User: What surface does this minibinder cover on its target, a tyrosine-type recombinase/integrase from the Bacteroidota/Chlorobiota group?

Target: MLNLKQAITDFSNHCRYEKNLSLKSIRCYEIDLLQFTKFIEAQNFPSQINCIDKIHFKAYLKELSRWKPKTVKRKVATLKAMFNYLEFEDLIISNPLRKIKIQIKEPQFLPKALTLLESHALLSKTYDFLADKKRSAYSYQEALRNTAVIELLFATGARVSEISGLLHSSVDLESGLVTFFGKGGKQRMIQICNLDVLKILRAYCKHSKNNLSDGKFLLVNRLGNKLSDQSIRILVRNLASKANITKRVTPHMLRHTFATLLLENNVDIKYIQSMLGHSSIMTTQIYTHVSLEKQKQILADKHPRMNFSLSIP

Starting binder: MTEEEKKELLYQIAVMLAKGHIKRAKYAIVRYFDEIELEELMEVMKEHFTPEEFKRYKRELFGEDD

Modelled complex:
């Protein structure tokens, strides 16, 4: 006769070796299931799985009523999963939890992306600073750099660390290809299709040509050193404030904006995930290979920057 | 994001799929792309859906032909 503790062990092994669930997922299941076991023991209810029925579970639901609704739903889902497994393996005759309903309210996801208008305002503000006639030559170089940073973030959806770490050799200004090295040394290329963005990059590179040796960072601070992640975050935040964007704007949000605006323009998730650098062995098994030519077509047709009228003054 | 918050998000995406809210599930996947891994989502879908449901939802999300 199988008791709850043995059933949890059997279910955990099933999840690990037969369903190939991660150890993290299994640990979460074990926590929820052990809590149920402690409740059964504290109430002197039967610990044998064939003796647990709806009345014991309804008592547990009453015990759970002091928890947040989404936590209750997760704990109930875990119990249902184990008892479905026990029924499937013929260790119990029927799952006593099958007909118990817990209504799950669909979550409200807060916006994590800029609107199209906010994106335009942010970029437009960089071009306003670039057009300022009272700027010194150094201030002009800094304005070019700042415009290049924002254009790259918006055009490519790259992580802040990937932009900070761009090398001169990573950008082919003739073709518009930008090469990023992500976590784990994984490489991806993103096509810049907008000619005005390329003009900004070329103008910036022309004004910073003293640092053209291989291995030099593309984007540099006043001292000629790597433009840090934090400097980029401050730039984005300050620019958003000056553009009267009330949201807290971060490079991470620009990355989400890239993905969201492409999804709104009916780009398939598989292409978006490829461009964002979300590459894994599972990704290879799920999608066909995304060609650079197809990516170029998608960005040229679907990236909203193509419709902005922003040019180097 | 904590591991508990991530698991709740993944579970909510599975609920959206089960209710037929495919477009909303796509937005959640895209919005939280850096917080969740595709393997984690597939794992949650496998634990909560039949193989037939899993294949159908995978196709609806990612557009693969079978």
């Amino acid at each position: 006769m199988l008791n709850l503790k043995q059933a949890i062990t059997d279910f955990s092994n099933h999840c690990r070796y037969e369903k190939n669930l991660s150890l993290k997922s299994i640990r979460c299941y074990e926590i929820d299931l052990l809590q149920f076991t402690k409740f059964i023991e504290a109430q002197n209810f039967p610990s044998q799985i064939n003796c647990i029925d709806k009345i014991h579970f309804k008592a547990y639901l009453k015990e759970l009523s002091r928890w947040k609704p989404k936590t209750v739903k997760r704990k109930v889902a875990t119990l249902k999963a184990m008892f479905n497994y026990l029924e499937f393996e013929d260790l119990i005759i029927s799952n006593p939890l099958r007909k118990i309903k817990i209504q799950i309210k669909e979550p409200q996801f807060l916006p994590k992306a800029l609107t199209l208008l906010e994106s335009h305002a942010l970029l437009s503000k960089t071009y306003d600073f670039l057009a300022d006639k009272k700027r010194s030559a150094y201030s002009y170089q800094e304005a070019l750099r700042n415009t290049a940073v924002i254009e790259l973030l918006f055009a490519t959806g790259a992580r802040v660390s990937e932009i900070s770490g761009l090398l001169h050799s990573s950008v082919d200004l003739e073709s518009g290809l930008v090469t990023f090295f992500g976590k784990g040394g994984k490489q991806r290329m993103i096509q810049i299709c907008n000619l005005d963005v390329l003009k900004i990059l070329r103008a910036y590179c022309k004004h910073s040509k003293n640092n053209l040796s291989d291995g030099k960072f593309l984007l540099v601070n006043r001292l000629g050193n790597k433009l840090s992640d934090q400097s980029i975050r401050i730039l984005v935040r300050n620019l958003a404030s000056k553009a009267n964007i009330t949201k807290r704007v971060t490079p991470h949000m620009l990355r989400h904006t890239f993905a969201t605006l492409l999804l709104e323009n009916n780009v398939d998730i598989k292409y978006i995930q490829s461009m964002l650098g979300h590459s894994s062995i599972m990704t290879t098994q799920i999608y066909t290979h995304v060609s650079l030519e197809k990516q170029k077509q998608i960005l040229a047709d679907k990236h909203p920057r193509m419709n902005f009228s922003l040019s180097i003054p | 994001m904590t591991e508990e918050e991530k698991k709740e998000l993944l579970y909510q995406i599975a609920v959206m799929l089960a209710k037929g809210h495919i477009k909303r599930a796509k937005y959640a996947i895209v919005r939280y792309f850096d917080e969740i891994e595709l393997e984690e989502l597939m794992e949650v879908m496998k634990e909560h859906f039949t193989p037939e449901e899993f294949k159908r939802y995978k196709r609806e999300l990612f557009g693969e032909d079978d």

Model: It covers a largely helical patch and the neighbouring loops. The binder's second helix sets Val30 against target Ala259, Leu263 and Ile269, while its Asp34 forms salt bridges with target Arg159 and Arg255. All structures and binding effects here are computed, and would need experiments to confirm them. Each variant is compared with the parent sequence, meaning the best design so far.

User: What does Arg24 to Ser do?

Model: Binder Arg24, in the second helix, has no stable target contact. Predicted affinity stays about level. Serine finds no partner either, so the parent sequence is kept.

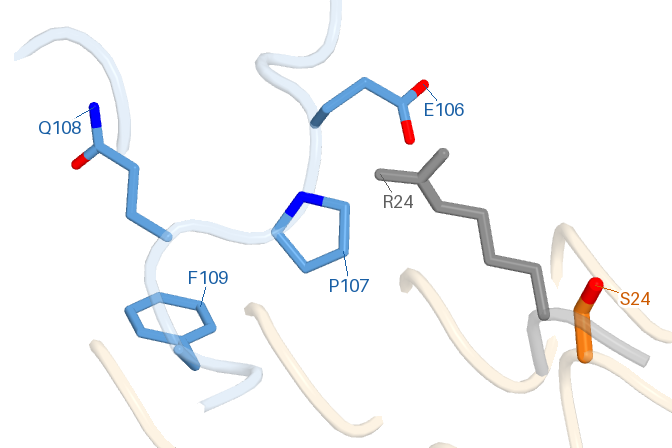
Arg24 to Ser near target Glu106 to Phe109, with the old side chain gray, the new one orange and target residues blue. The close-ups each come from a single predicted structure, whose polar contacts are dashed; the description keeps to bonds found in a majority of the models.

User: And Arg24 to Lys?

Model: This replaces the same unengaged arginine while keeping its charge. The prediction is again essentially unchanged. Lysine also makes no lasting contact, and Arg24 stays.

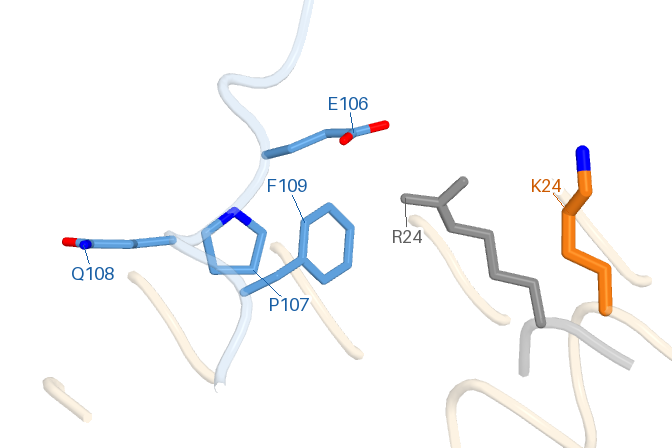
Arg24 to Lys beside target Glu106, Pro107, Gln108 and Phe109.

User: What about Glu64 to Val?

Model: Glu64 lies in the binder's tail, with no regular partner. The variant is predicted to bind about as well and is not adopted. Valine meets target Ile286 and the binder shifts, without evident benefit.

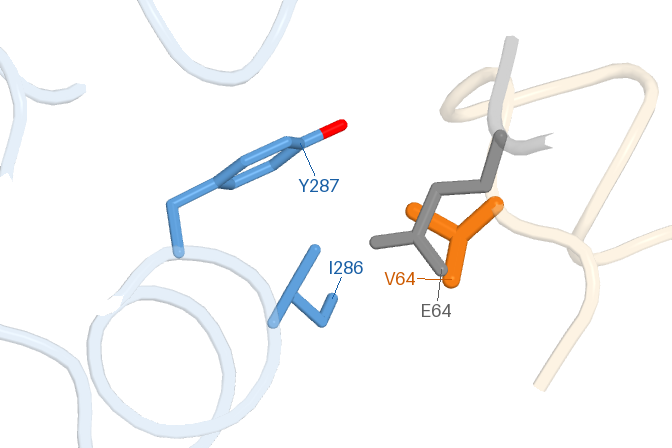
Glu64 to Val near target Ile286 and Tyr287, with the old binder overlaid on the new pose.

User: How does Tyr32 to Leu fare?

Model: Tyr32, in the second helix, rests against target Phe109. The mutation comes out even in the prediction, so tyrosine remains. The binder repositions, leucine meets target Pro111, and binder Arg31 gains a hydrogen bond to target Thr260, perhaps an equal trade.

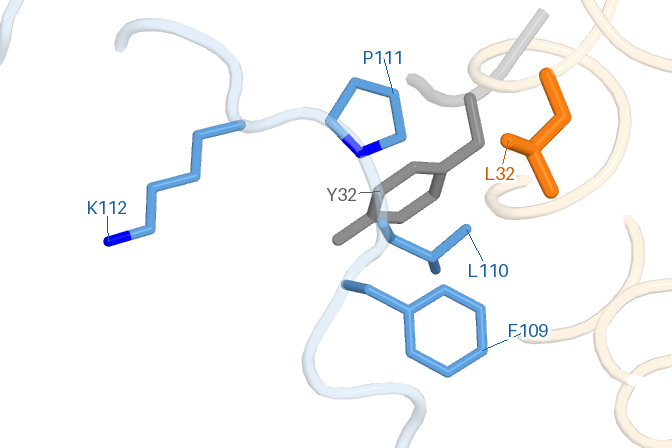
Tyr32 to Leu with target Phe109, Leu110, Pro111 and Lys112.

User: What happens with Glu64 to Phe?

Model: The free tail glutamate becomes aromatic. Predicted affinity holds steady, and the parent sequence stands. The ring lies against target Ile286 and Tyr287, and binder Phe33 gains a backbone hydrogen bond to target His278. Packing by a potentially flexible tail may be worth little.

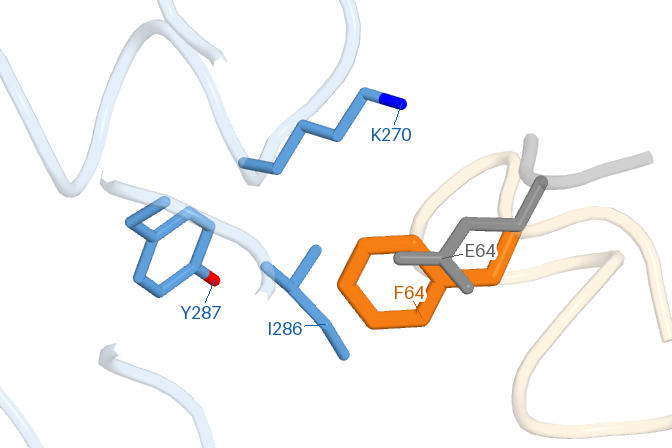
Glu64 to Phe near target Lys270, Ile286 and Tyr287, with the old binder overlaid on the new pose.

User: And Arg31 to Tyr?

Model: Arg31, in the second helix, touches target Lys112, hydrogen-bonds to the backbone of target Leu110, and bonds through its own backbone to target His256. The modelled interface is about as good, so the mutation is not kept. Tyrosine retains the His256 bond and trades the other contacts for target Pro111, while binder Phe33 gains contacts with target Ile272 and His278. Gains and losses seem to cancel.

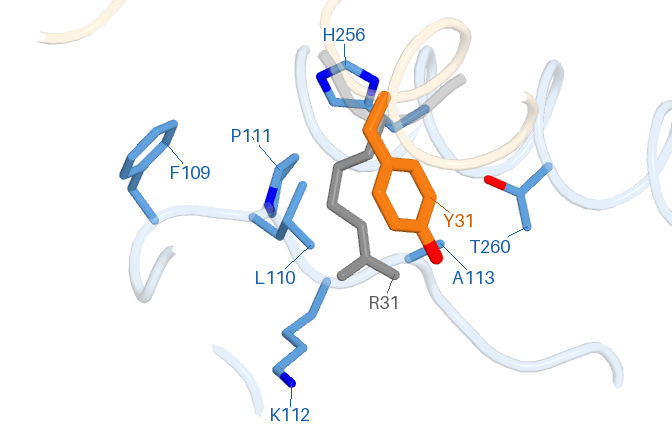
Arg31 to Tyr among target Leu110, Pro111, Lys112 and His256.

User: What about Arg31 to Trp?

Model: This replaces the same arginine beside target Leu110, Lys112 and His256. The modelled interface improves, and Trp31 enters the parent sequence. Tryptophan fits against target Leu110, Pro111, Lys112, Ala113, Met253 and His256, keeping the backbone bond, and binder Ile36 gains a backbone bond to target His278. The double ring probably spans the gap between target loop and helix better than arginine or tyrosine.

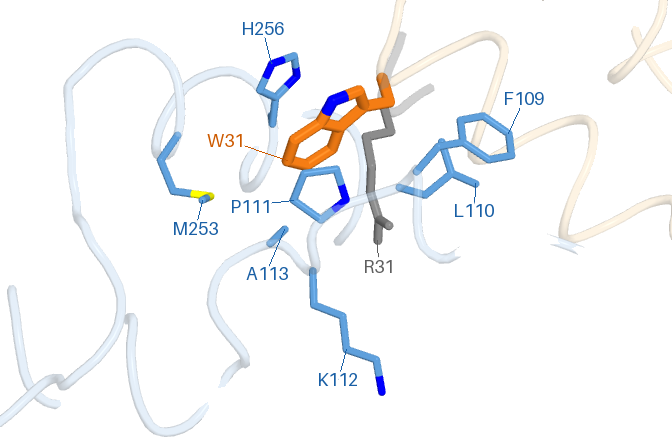
Arg31 to Trp with target Phe109 to Ala113, Met253 and His256.

User: What do Phe33 to Trp and Phe62 to Glu do together?

Model: Phe33, in the second helix, touches target Gln273, Leu276, Gly277 and His278; Phe62, in the fourth, covers target Ile269 and Ile286. The variant is predicted to bind worse and is dropped. Trp33 additionally reaches target Ser279 and bonds to the Gly277 backbone, Glu62 only grazes the target, and binder Tyr27 loses target Thr260. Replacing hydrophobic packing with a charge is plausibly costly, but the two effects cannot be separated.

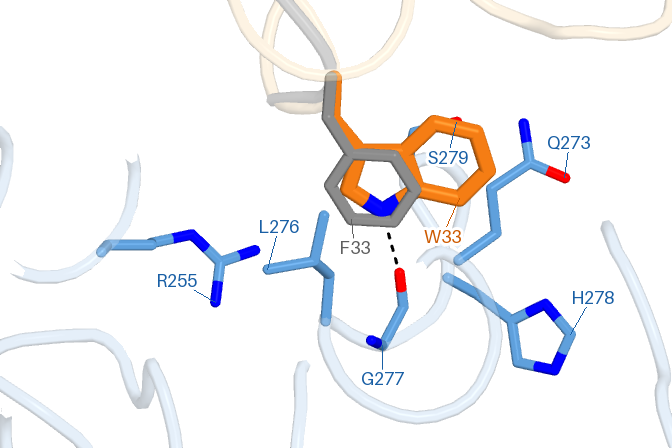
Phe33 to Trp beside target Gln273 and Leu276 to Ser279.

User: And Phe33 to Leu alone?

Model: This removes the ring lying against target Gln273 and Leu276 to His278. Predicted affinity increases, and Leu33 is carried forward. Leucine keeps Gln273, Leu276 and the backbone bond to His278. The binder shifts, and its Ile36 loses the His278 bond, while its Asp34 gains one and touches target His252. A smaller side chain may let the helix settle more comfortably.

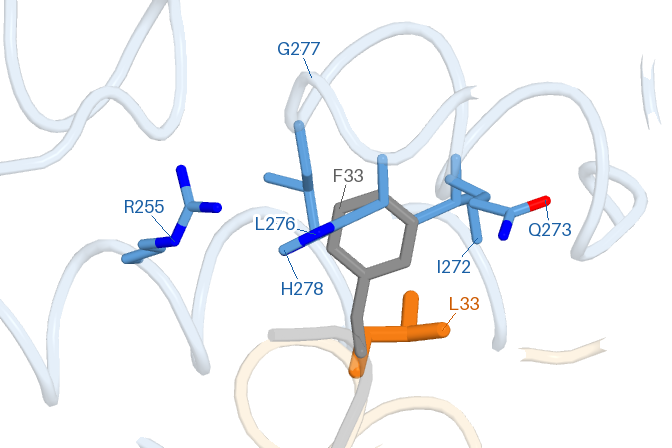
Phe33 to Leu with target Gln273, Leu276, Gly277 and His278.

User: How about Lys7 to Leu with Glu43 to Leu?

Model: Lys7, in the first helix, has no persistent contact; Glu43, in the third, touches target Leu21. The pair comes out ahead in the prediction, and both are kept. In a shifted pose, Leu7 meets target Arg74 and Ala77, while Leu43 stays on Leu21. Binder Glu4 gains a salt bridge to Arg74, and binder Met16 and Val30 reach target Glu106 and Thr260, respectively. Nonpolar side chains may suit this surface, though neither mutation can be credited alone.

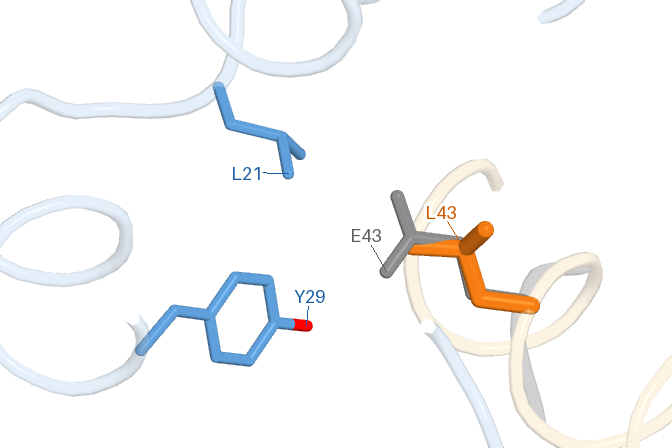
Glu43 to Leu near target Leu21 and Tyr29, with the old binder overlaid on the new pose.

User: What does Glu47 to Lys do?

Model: Glu47, in the third helix, forms a salt bridge with target Lys80. With the charge reversed, the modelled interface deteriorates, so glutamate stays. Lysine instead pairs with target Glu18 and contacts target Phe11, His14 and Asn84, while binder Arg24 and Val30 lose target Gln108 and Ile272, respectively. The new partners apparently do not repay these losses and the broken Lys80 bridge.

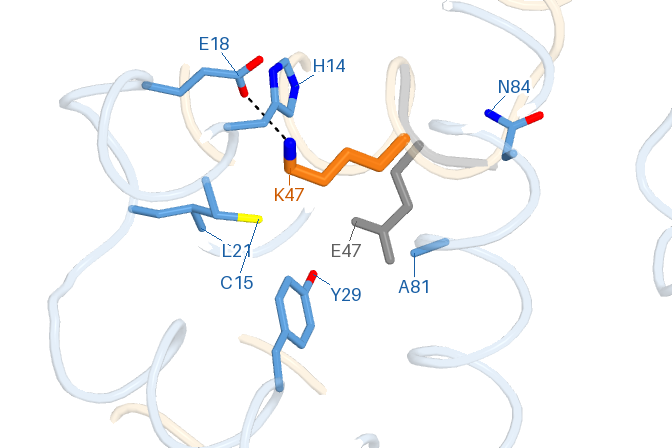
Glu47 to Lys near target His14, Glu18 and Asn84, with the old binder overlaid on the new pose.

User: And Glu64 to Ile?

Model: In the current parent sequence, Glu64 forms a salt bridge with target Lys270. Predicted affinity hardly moves, and the mutation is left out. Isoleucine rests on target Met282 and Ile286, possibly offsetting the lost charge pair.

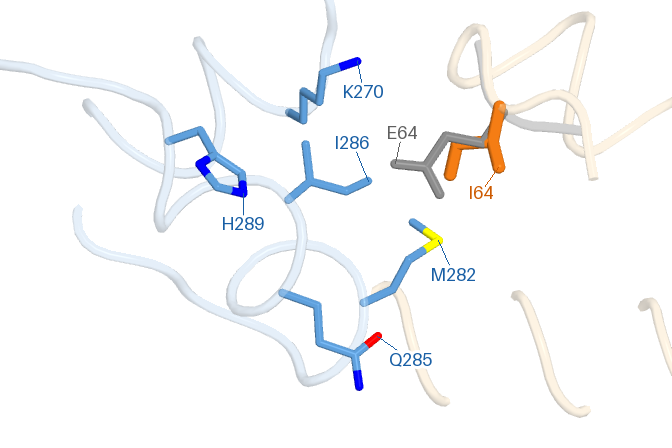
Glu64 to Ile with target Lys270, Met282 and Ile286.

User: What about Val30 to Leu?

Model: Val30 sits among target Ala259, Thr260, Leu263, Ile269 and Ile272. Predicted affinity decreases sharply, and valine is retained. Leucine touches the same residues except Thr260, and binder Arg24 loses its bond to target Gln108. The pocket probably fits valine closely, so a longer side chain may disturb the helix's seating.

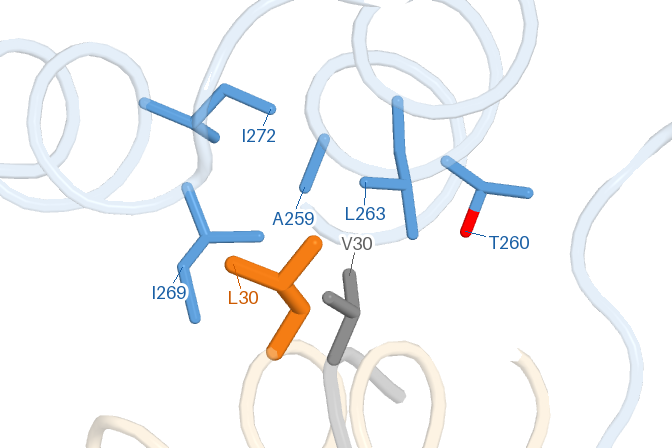
Val30 to Leu among target Ala259, Thr260, Leu263, Ile269 and Ile272.

User: How does Glu64 to Ala fare?

Model: This removes the tail's bridge to target Lys270. The prediction is roughly a tie, leaving the parent sequence in place. Alanine has no stable contact, although binder Met42 picks up target Ile286. The bridge appears dispensable.

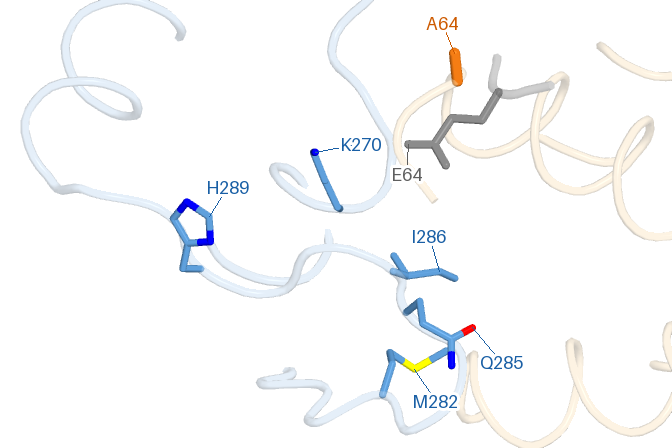
Glu64 to Ala near target Lys270, Met282 and Ile286.

User: And His48 to Tyr?

Model: His48, in the third helix, only brushes target Lys80. The variant is predicted to bind better and becomes the parent sequence. Tyrosine itself has no lasting target contact. Elsewhere, binder Glu37 hydrogen-bonds to the backbone of target Ser22, and binder Glu40 to target Tyr29. The effect may be indirect; contacts at the mutated position do not explain it.

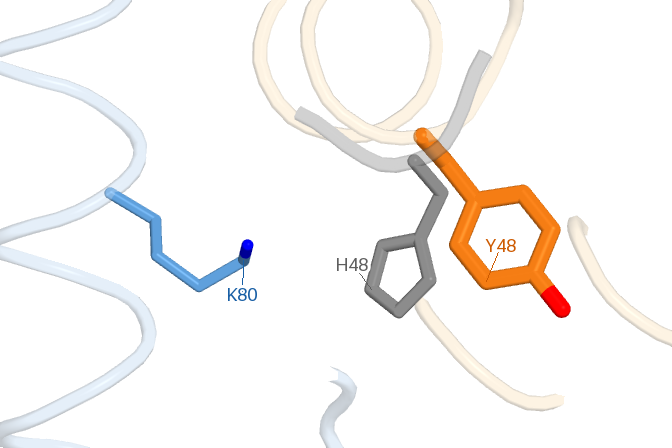
His48 to Tyr with target Lys80.

User: What happens with Glu4 to Gln plus Leu33 to Phe?

Model: Glu4, in the first helix, touches target Lys70, hydrogen-bonds to Thr71 and pairs with Arg74; Leu33 contacts target Gln273, Leu276 and His278. The variant comes out far behind in the prediction and is discarded. Gln4 has no steady partner, Phe33 keeps only Leu276, and binder Glu3, Leu7 and Glu8 lose contacts. Lost charge may loosen the first helix, and phenylalanine was already less favored at 33, but their shares are unknown.

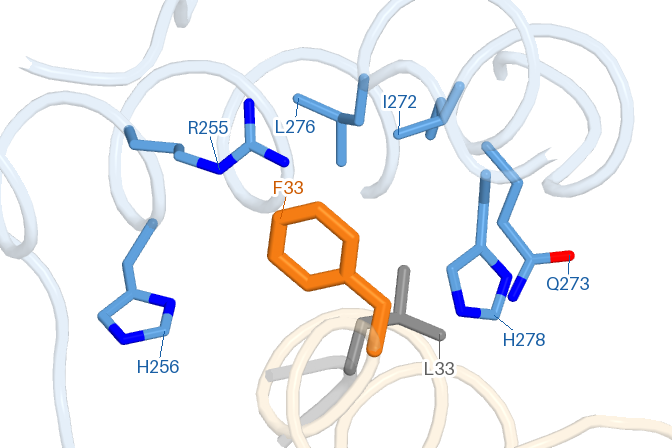
Leu33 to Phe beside target Gln273, Leu276 and His278.

User: And Trp31 to Gln plus Glu39 to Asp?

Model: Trp31 lies against target Pro111 to Ala113, Met253 and His256; Glu39, in the third helix, touches target Lys19. The modelled interface deteriorates greatly, and neither mutation is kept. Gln31 retains only Lys112, Asp39 skims target Ile281 to Thr283, and the binder moves, losing first-helix contacts. Removing the large ring is a likely cause, though this variant does not isolate it.

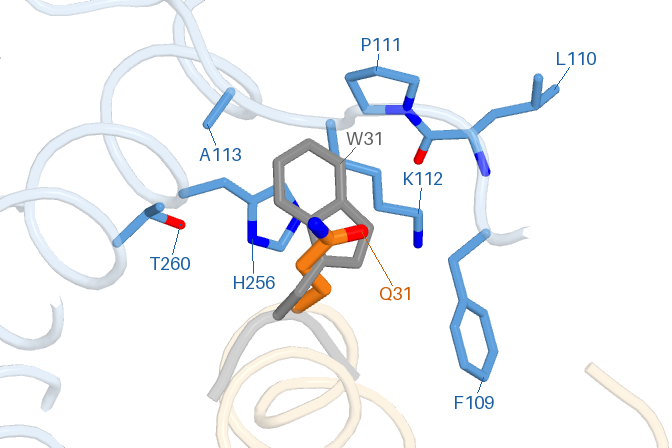
Trp31 to Gln with target Pro111, Lys112, Ala113 and His256.

User: Which design is best overall, and what does this target want from a binder?

Model: The best combines Lys7 to Leu, Arg31 to Trp, Phe33 to Leu, Glu43 to Leu and His48 to Tyr. It is predicted to bind far better than the start, with a confidently modelled interface.

Final binder: MTEEEKLELLYQIAVMLAKGHIKRAKYAIVWYLDEIELEELMLVMKEYFTPEEFKRYKRELFGEDD

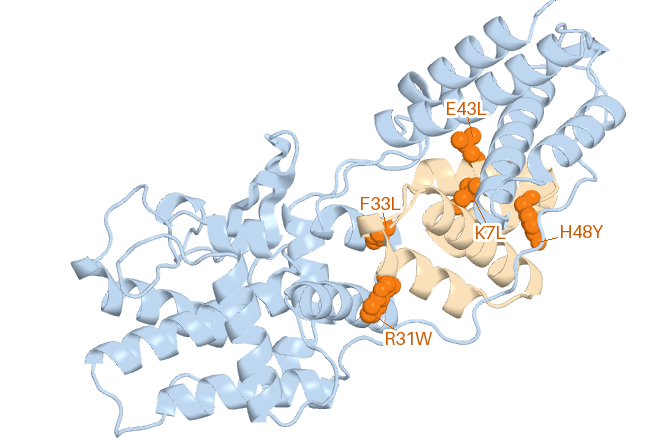
The whole final complex, with the target pale blue, the binder pale orange and side chains that differ from the start as orange spheres.

The predictions favor an interface centred on the binder's second helix: compact valine at 30 in the hydrophobic pocket, tryptophan at 31 between the target's Pro111 loop and His256 helix, and leucine rather than an aromatic ring at 33. Binder Asp34, never varied, supplies negative charge to target Arg159 and Arg255.

Around that core, they favor an acid at binder position 47, facing target Lys80. Paired mutations give less certain support to Glu4 near target Arg74, leucines at 7 and 43, and Phe62 against target Ile269. Tyr48 is favored without a clear contact explanation. Position 64 tolerates every replacement tried. Position 24 is tolerant in the starting design, but Arg24 pairs with target Glu106 in the final one, so that freedom may not carry over.

The predictions argue against lengthening Val30 to leucine or reversing the charge at 47 and, more tentatively, against giving up the ring at 31, neutralizing Glu4 or putting an acid at 62. Extra contacts alone do not ensure higher predicted affinity; fit and suitable charge partners appear to matter more.